# Side-chain swaps in a nanobody against a Leeuwenhoekiella ACB domain-containing protein

The target is an ACB domain-containing protein from Leeuwenhoekiella.

Target sequence, possibly a single domain: MTKEQLDKEFKAAYEKASATTQALPQDIQLLLYAYYKQGNHKSKIIPIETIKENDLRSAFKYNALIQIKGLSATEAKKEYIKLVAQHIP

Starting nanobody, numbered sequentially along the chain: QVQLVESGGGLVQAGGSLRLSCAASGFTIAFNDMRWYRQAPGKEREWVAAIDDIGGKTYYADSVKGRFTISRDNAKNTVYLQMNSLKPEDTAVYYCNVGPDPYFLNSDDYWGQGTQVTVSA

Co-folded model of the target and the binder:
């Protein structure tokens, strides 16, 4: 698969996920968030001290980004496409 | 308790500059898209600028591109709007906003009380 074809499929998957009204499990939503950010090189690690006390949503996003930080942008795009296909018909 | 408090507005002559601040509490701005809107008397509220989470990419309405700069200081949990080359048509109440989180159902849309910017000819 070429980089160009991968980027087209990644964009198509993002558009499909953005248009869905389907309620997704929260862990799937967090993985979609993390793969999307990593695939676009927008997953820079910030200090955990920046997260405000009792802000569970930001803590979940932080943990999701940490969980997948070892993936390249290319790998993250592939995982995003796969996850969208599995959960958003 | 989420709260957004804008400050830094005032009266300025055309061509001048102002810097607005939005102090946030009750959530972490680094993991949220943050936005500035404005509303002139008798007009609908319009979007001005945005800064996305973590990566911090910035976006601007065409009417302000090149003149306004959105930024944030995560340590202070504060968003800024630097407004340069101000024009009378920039006169409005400026609002800071954090919208519903697209990754979490039932998140809320929050607005500050606004800060008045008046640009005299």
């Amino acid at each position: 698969m070429t980089k160009e074809q991968l980027d087209k499929e990644f964009k198509a998957a993002y558009e499909k996920a953005s248009a869905t009204t389907q309620a997704l499990p929260q862990d799937i939503q967090l993985l979609l968030y993390a793969y999307y950010k990593q695939g676009n090189h927008k997953s820079k690690i910030i200090p955990i001290e920046t997260i405000k006390e009792n802000d569970l949503r930001s803590a979940f996003k932080y943990n999701a980004l940490i969980q997948i930080k070892g993936l390249s942008a290319t790998e993250a795009k592939k995982e995003y496409i796969k996850l969208v296909a599995q959960h958003i018909p | 308790q989420v709260q957004l408090v804008e400050s830094g507005g005032g009266l300025v002559q055309a061509g001048g500059s102002l810097r607005l601040s939005c102090a946030a509490s009750g959530f972490t701005i680094a993991f949220n898209d943050m936005r500035w809107y404005r509303q002139a008397p008798g007009k609908e509220r319009e979007w001005v600028a945005a800064i996305d989470d973590i990566g911090g990419k910035t976006y601007y309405a065409d009417s302000v591109k090149g003149r306004f700069t959105i930024s944030r200081d995560n340590a202070k949990n504060t968003v800024y709007l630097q407004m340069n080359s101000l024009k009378p048509e920039d006169t409005a109440v400026y609002y800071c906003n954090v919208g519903p989180d697209p990754y979490f159902l039932n998140s809320d849309d929050y607005w500050g009380q606004g800060t008045q910017v008046t640009v005299s000819a």

All structures and outcomes here are computed predictions, and none is measured.

## 1. F104D

The F104D variant's affinity probably sinks below that of the running best, the starting nanobody. In CDR3, F104 rests against target Q26, L30, R57 and K61, whereas the aspartate variant cannot be placed reliably. Despite the nearby positive charges, this site seems to need nonpolar bulk more than a small acid.

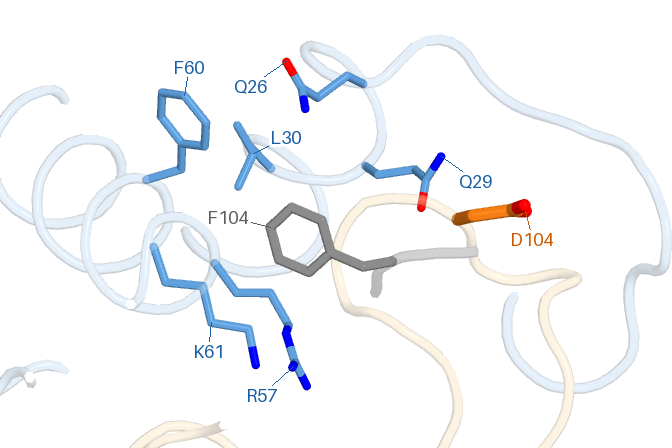
F104D is shown near target Q26, L30, R57 and K61, with the old side chain gray, the new orange and target residues blue. Each close-up shows one of several predicted models, with close polar atoms joined by dashes; the text counts only contacts that most of the models share.

## 2. T28D

In our computational screen, T28D is predicted to weaken binding. In CDR1, T28 lies against target T50 and I51 and hydrogen-bonds to target D55 and the K52 backbone. No dependable complex emerges with aspartate, whose charge may repel target D55.

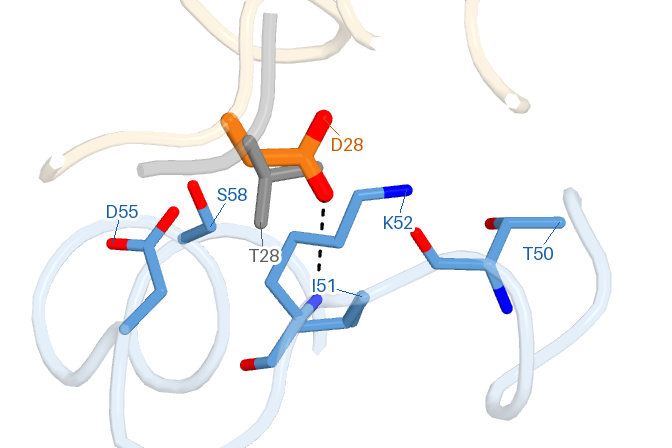
T28D is shown with target T50, I51, K52 and D55.

## 3. T28I

With T28I, the binder's predicted hold on the target loosens, and its placement becomes uncertain. Isoleucine keeps threonine's branched shape but lacks its hydroxyl. Together with the previous round, this suggests that the position needs a small, neutral hydrogen-bonding group.

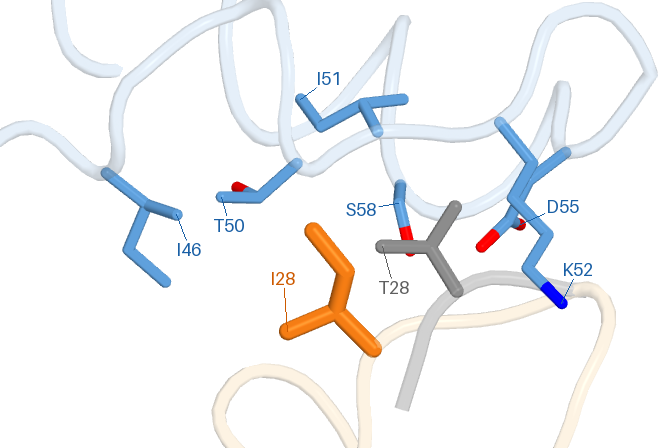
T28I appears beside target T50, I51, K52 and D55.

## 4. Y103T

Once Y103T is made, the modelled interaction with the target is undermined. Y103 in CDR3 leans on target Y33, while the variant has no well-defined binding geometry. Threonine may be too short and polar to cover that ring.

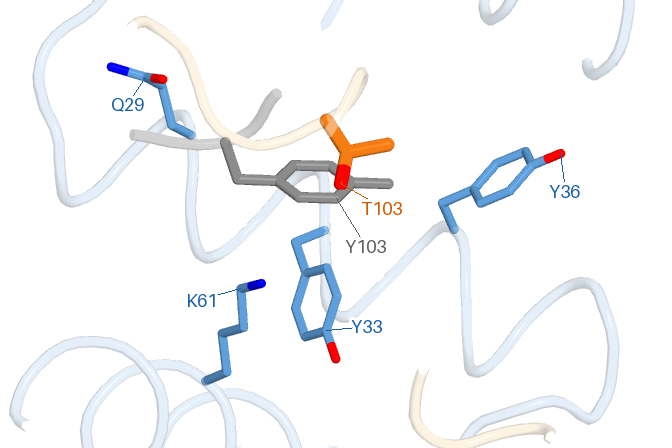
Y103T is overlaid on the earlier pose near target Q29, Y33 and Y36.

## 5. F31L+G55W+P102Q+L105H

This round tests F31L+G55W+P102Q+L105H, and predicted affinity worsens. Binder F31 nestles among target I46, I51, S58, K61 and Y62, whereas G55 and L105 only graze the target and P102 makes no lasting contact. Losing the F31 ring is a plausible cause, but the variant's pose is unresolved and no swap is isolated.

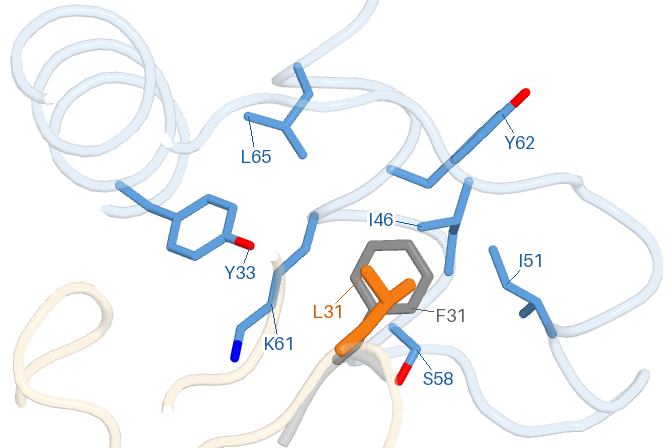
F31L is shown among target I46, I51, K61 and Y62.

## 6. F31M

The F31M variant's affinity probably stays level with the running best. Methionine reaches the same target residues and keeps the backbone hydrogen bond to target K61, while binder Y103 gains contact with target Y14. A long, flexible nonpolar chain apparently substitutes for the ring without advantage, and F31 stays.

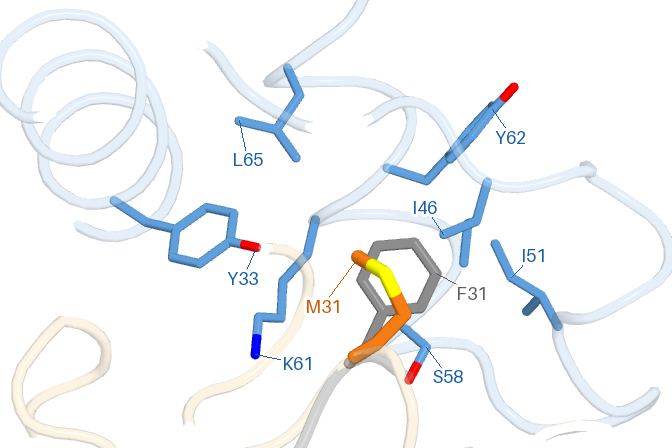
F31M appears among target I46, I51, K61 and Y62.

## 7. I54L

Our screen predicts that I54L greatly strengthens binding. In CDR2, isoleucine touches target S43, K44 and L65; leucine keeps L65 but trades the others for K37 and I46. Binder A30 also settles against target I46. Branching farther from the backbone may let leucine fit this surface better, including the hydrocarbon stem of K37. I54L is carried forward.

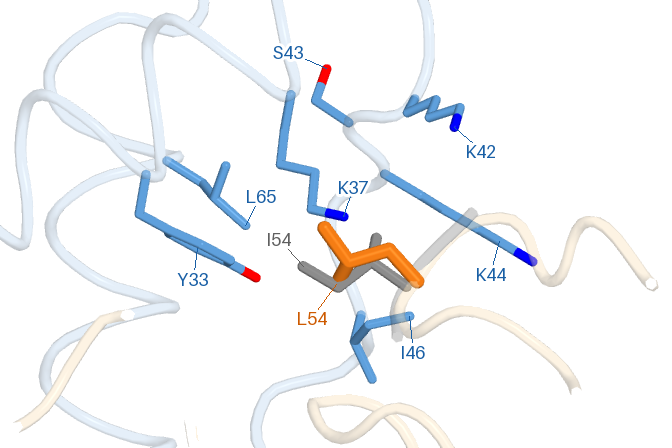
I54L is shown with target K37, S43, K44, I46 and L65.

## 8. A30T

With A30T, the binder's computed hold loosens sharply. The methyl group of A30 in CDR1 meets target I46, and the threonine variant yields no trustworthy pose. There may be too little room for a branched side chain.

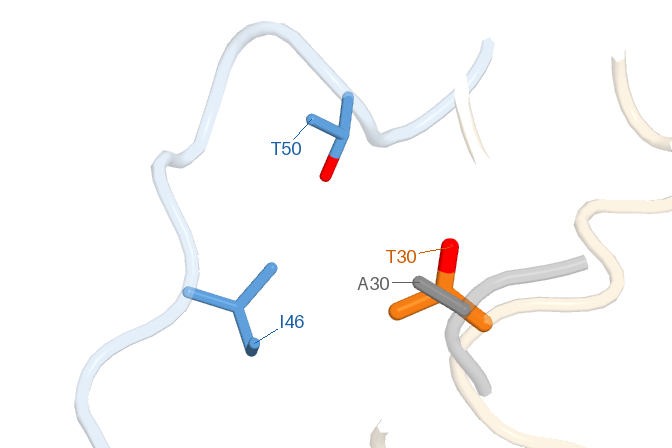
A30T appears beside target I46 and T50.

## 9. F104L

Once F104L is made, the predicted interaction is undermined. Leucine retains target L30, R57 and K61 and exchanges Q26 for Q29, while binder A30 loses target I46. Nonpolar character alone seems insufficient, perhaps because the broader ring seats the whole binder better.

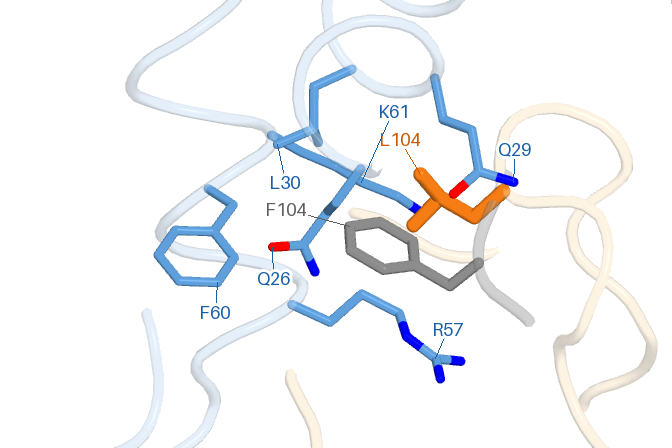
F104L is shown with target Q26, Q29, L30, R57 and K61.

## 10. G55D

The swap is G55D, and predicted affinity improves. The CDR2 glycine only brushes target K42 and K44, whereas aspartate lies against K42 and forms a salt bridge with it. Added negative charge likely suits this lysine, which already pairs with binder D52. G55D joins I54L in the running best.

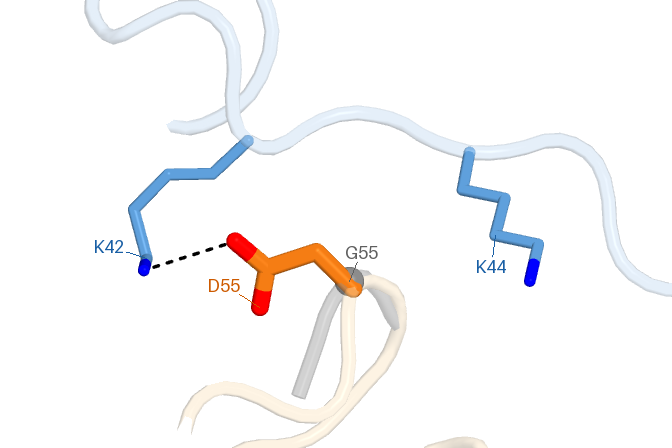
G55D appears beside target K42 and K44.

## 11. D52I+D55E+D101K+F104M

The D52I+D55E+D101K+F104M variant's affinity probably sinks far below the running best, and no reliable complex is found. Beforehand, binder D52 and D55 pair with target K42, and binder D101 with target K61. Removing the charge at 52 and reversing it at 101 could both hurt, but cannot be separated from lengthening the acid at 55 or losing the F104 ring.

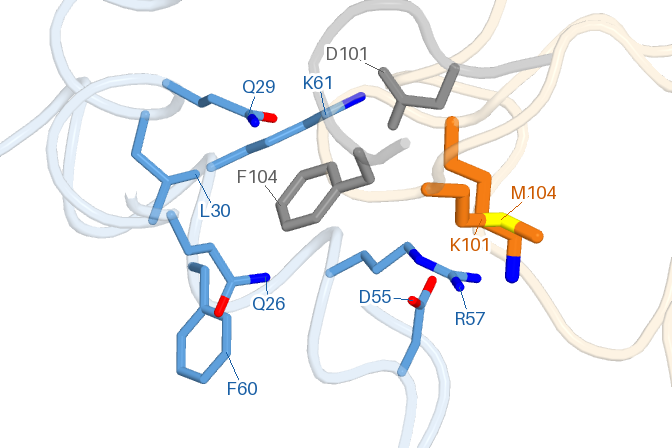
F104M and D101K are overlaid on the earlier pose near target L30, R57 and K61.

## 12. Y103N

In our screen, Y103N is predicted to weaken binding severely. Tyrosine covers target Y33, while asparagine leaves the binder's position in doubt. As with threonine, a short polar group appears a poor partner for that aromatic surface.

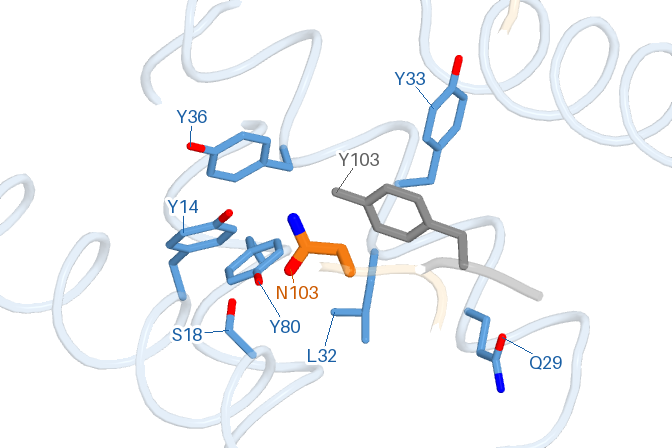
Y103N is overlaid on the earlier pose near target Y14, Q29 and Y33.

## 13. L54E

With L54E, the modelled hold on the target loosens greatly. L54 rests on target K37 and L65, and the glutamate variant has no convincing fit. Although glutamate could in principle pair with the lysine, partly burying its charge probably costs more than it returns.

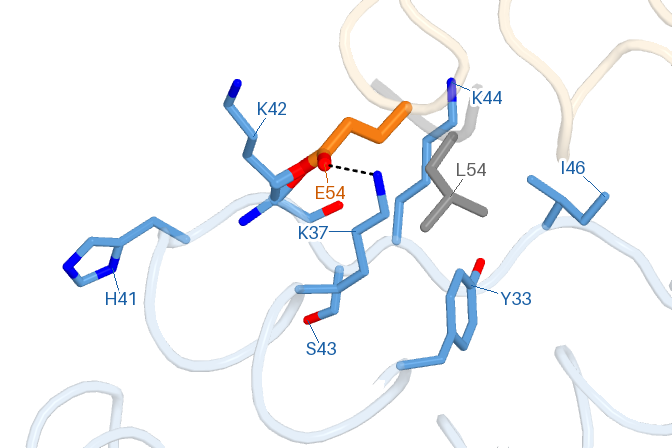
L54E is shown with target K37, K42, K44 and I46.

## 14. F31V

Once F31V is made, the computed interaction is badly undermined and the pose becomes unreliable. Phenylalanine and methionine both span the target pocket from I46 and I51 to K61 and Y62. Valine is also nonpolar, but presumably too short to fill it.

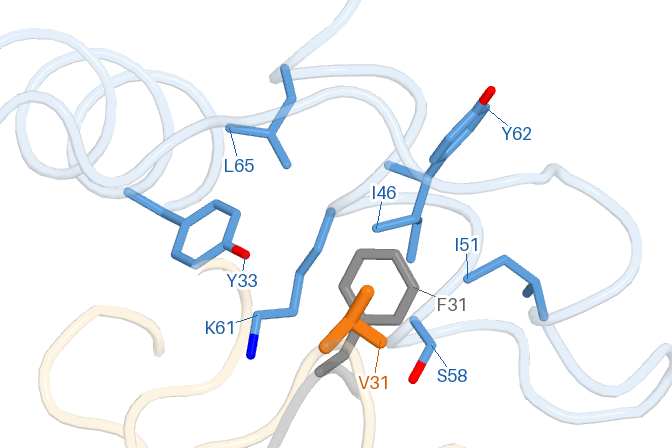
F31V appears among target I46, I51, K61 and Y62.

## 15. F27Q+A30W+D55Q+L105W

This round tests F27Q+A30W+D55Q+L105W, and expected affinity worsens sharply, with no settled pose. Binder F27 and L105 have only glancing contacts beforehand. Tryptophan at 30 may crowd target I46, and glutamine at 55 cannot form a salt bridge with target K42, but each swap's share is unknown.

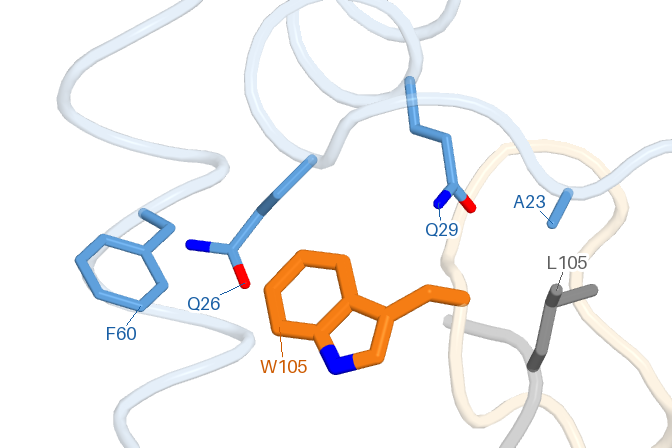
L105W is shown with target A23, Q26, Q29 and F60.

## 16. P102R+Y103L+N106G+S107R

The P102R+Y103L+N106G+S107R variant's affinity probably rises above the running best. Unlike proline, R102 hydrogen-bonds to the backbone of target S18, and L103 preserves the contact with target Y33. Binder D101 gains a salt bridge with target R57, and the F104 backbone a hydrogen bond to target Q29.

G106 still only skims target R57, while R107 replaces serine's faint contact with a potentially repulsive like charge near that arginine. The new bonds may outweigh this, though no single swap can be credited. All four are carried forward.

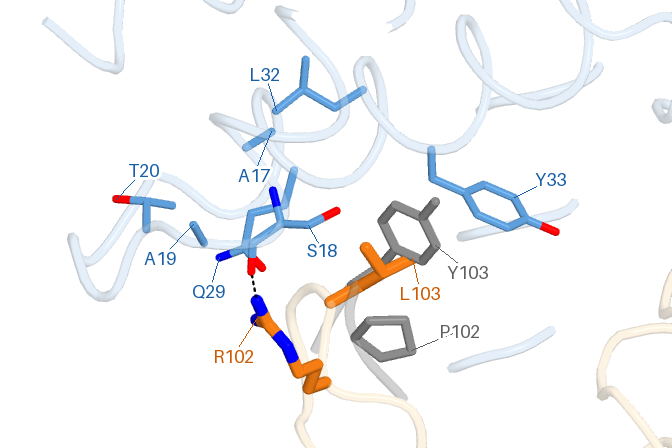
Y103L and P102R appear with target S18, Q29 and Y33.

## 17. D33N

Our screen predicts that D33N greatly weakens binding. Neither residue at this CDR1 position steadily touches the target, so the effect seems indirect. Binder D53 gains contacts with target Y33, K37 and K61, but binder D52 loses its salt bridge to K42, and L54 leaves K37 and L65. D33 may help position CDR2.

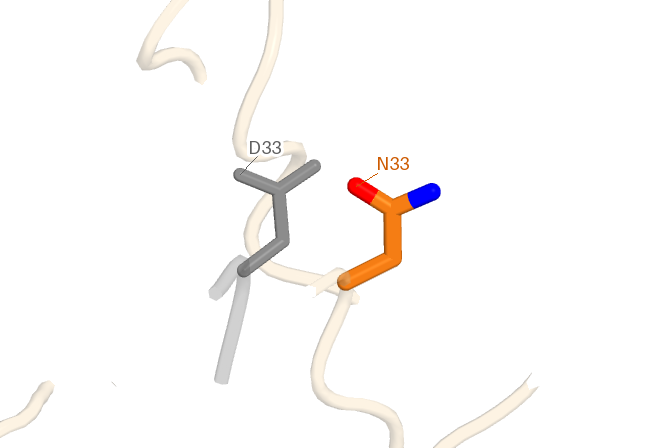
D33N is shown with no target residue close enough to draw.

## 18. G99A

With G99A, the binder's predicted hold loosens markedly, although neither residue makes stable target contact. Binder A30 and L103 lose target I46 and Y33, respectively, while A30 and F31 meet target P47, and L54 meets target K42. The added methyl may reshape CDR3 and shift the binder.

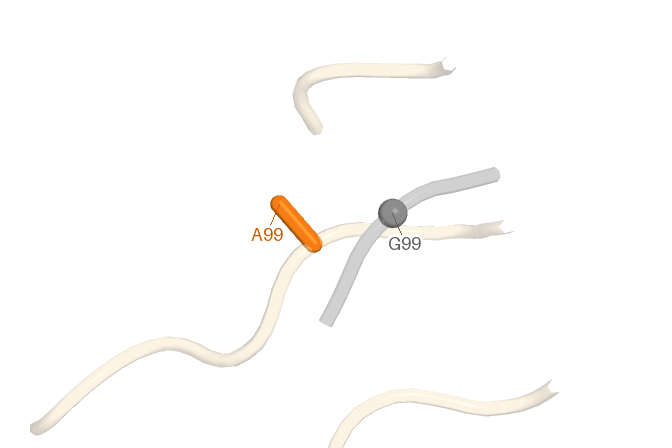
G99A is shown with no target residue within drawing range.

## What the predictions favor

The best design is I54L+G55D+P102R+Y103L+N106G+S107R, which has a confidently modelled interface and is predicted to bind far better than the start.

Final sequence: QVQLVESGGGLVQAGGSLRLSCAASGFTIAFNDMRWYRQAPGKEREWVAAIDDLDGKTYYADSVKGRFTISRDNAKNTVYLQMNSLKPEDTAVYYCNVGPDRLFLGRDDYWGQGTQVTVSA

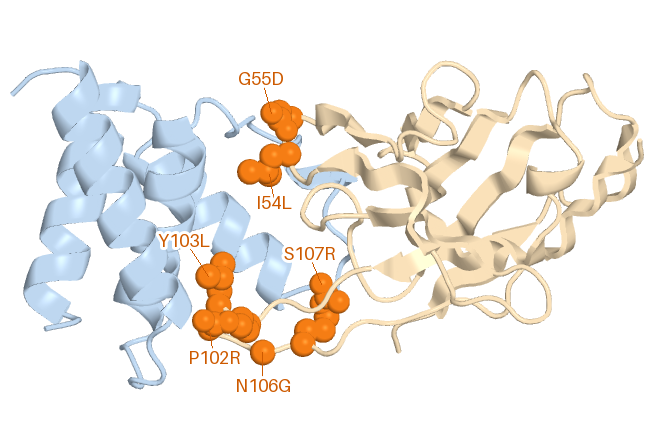
The final complex shows the target in pale blue, the binder in pale orange and the changed side chains as orange spheres.

The predictions favor well-fitted nonpolar side chains: phenylalanine or methionine at binder position 31 for the target pocket around I51 and Y62, leucine at 54 against target K37 and L65, and phenylalanine at 104 against target Q26 and L30. Position 103 covers target Y33 with tyrosine or, alongside the other CDR3 swaps, leucine.

Around these, the models favor threonine's hydrogen bonds at 28 and acids facing the target's basic residues: binder D52 and D55 at K42, D53 at K37, and D101 at R57 and K61. Of these acids, only D55 is tested alone, and R102's bond to target S18 is likewise not isolated.

The predictions disfavor acids at 28, 54 and 104, short side chains at 31 and 103, and added bulk at 30. They also favor keeping binder D33 and G99, which appear to support the interface without steadily touching the target.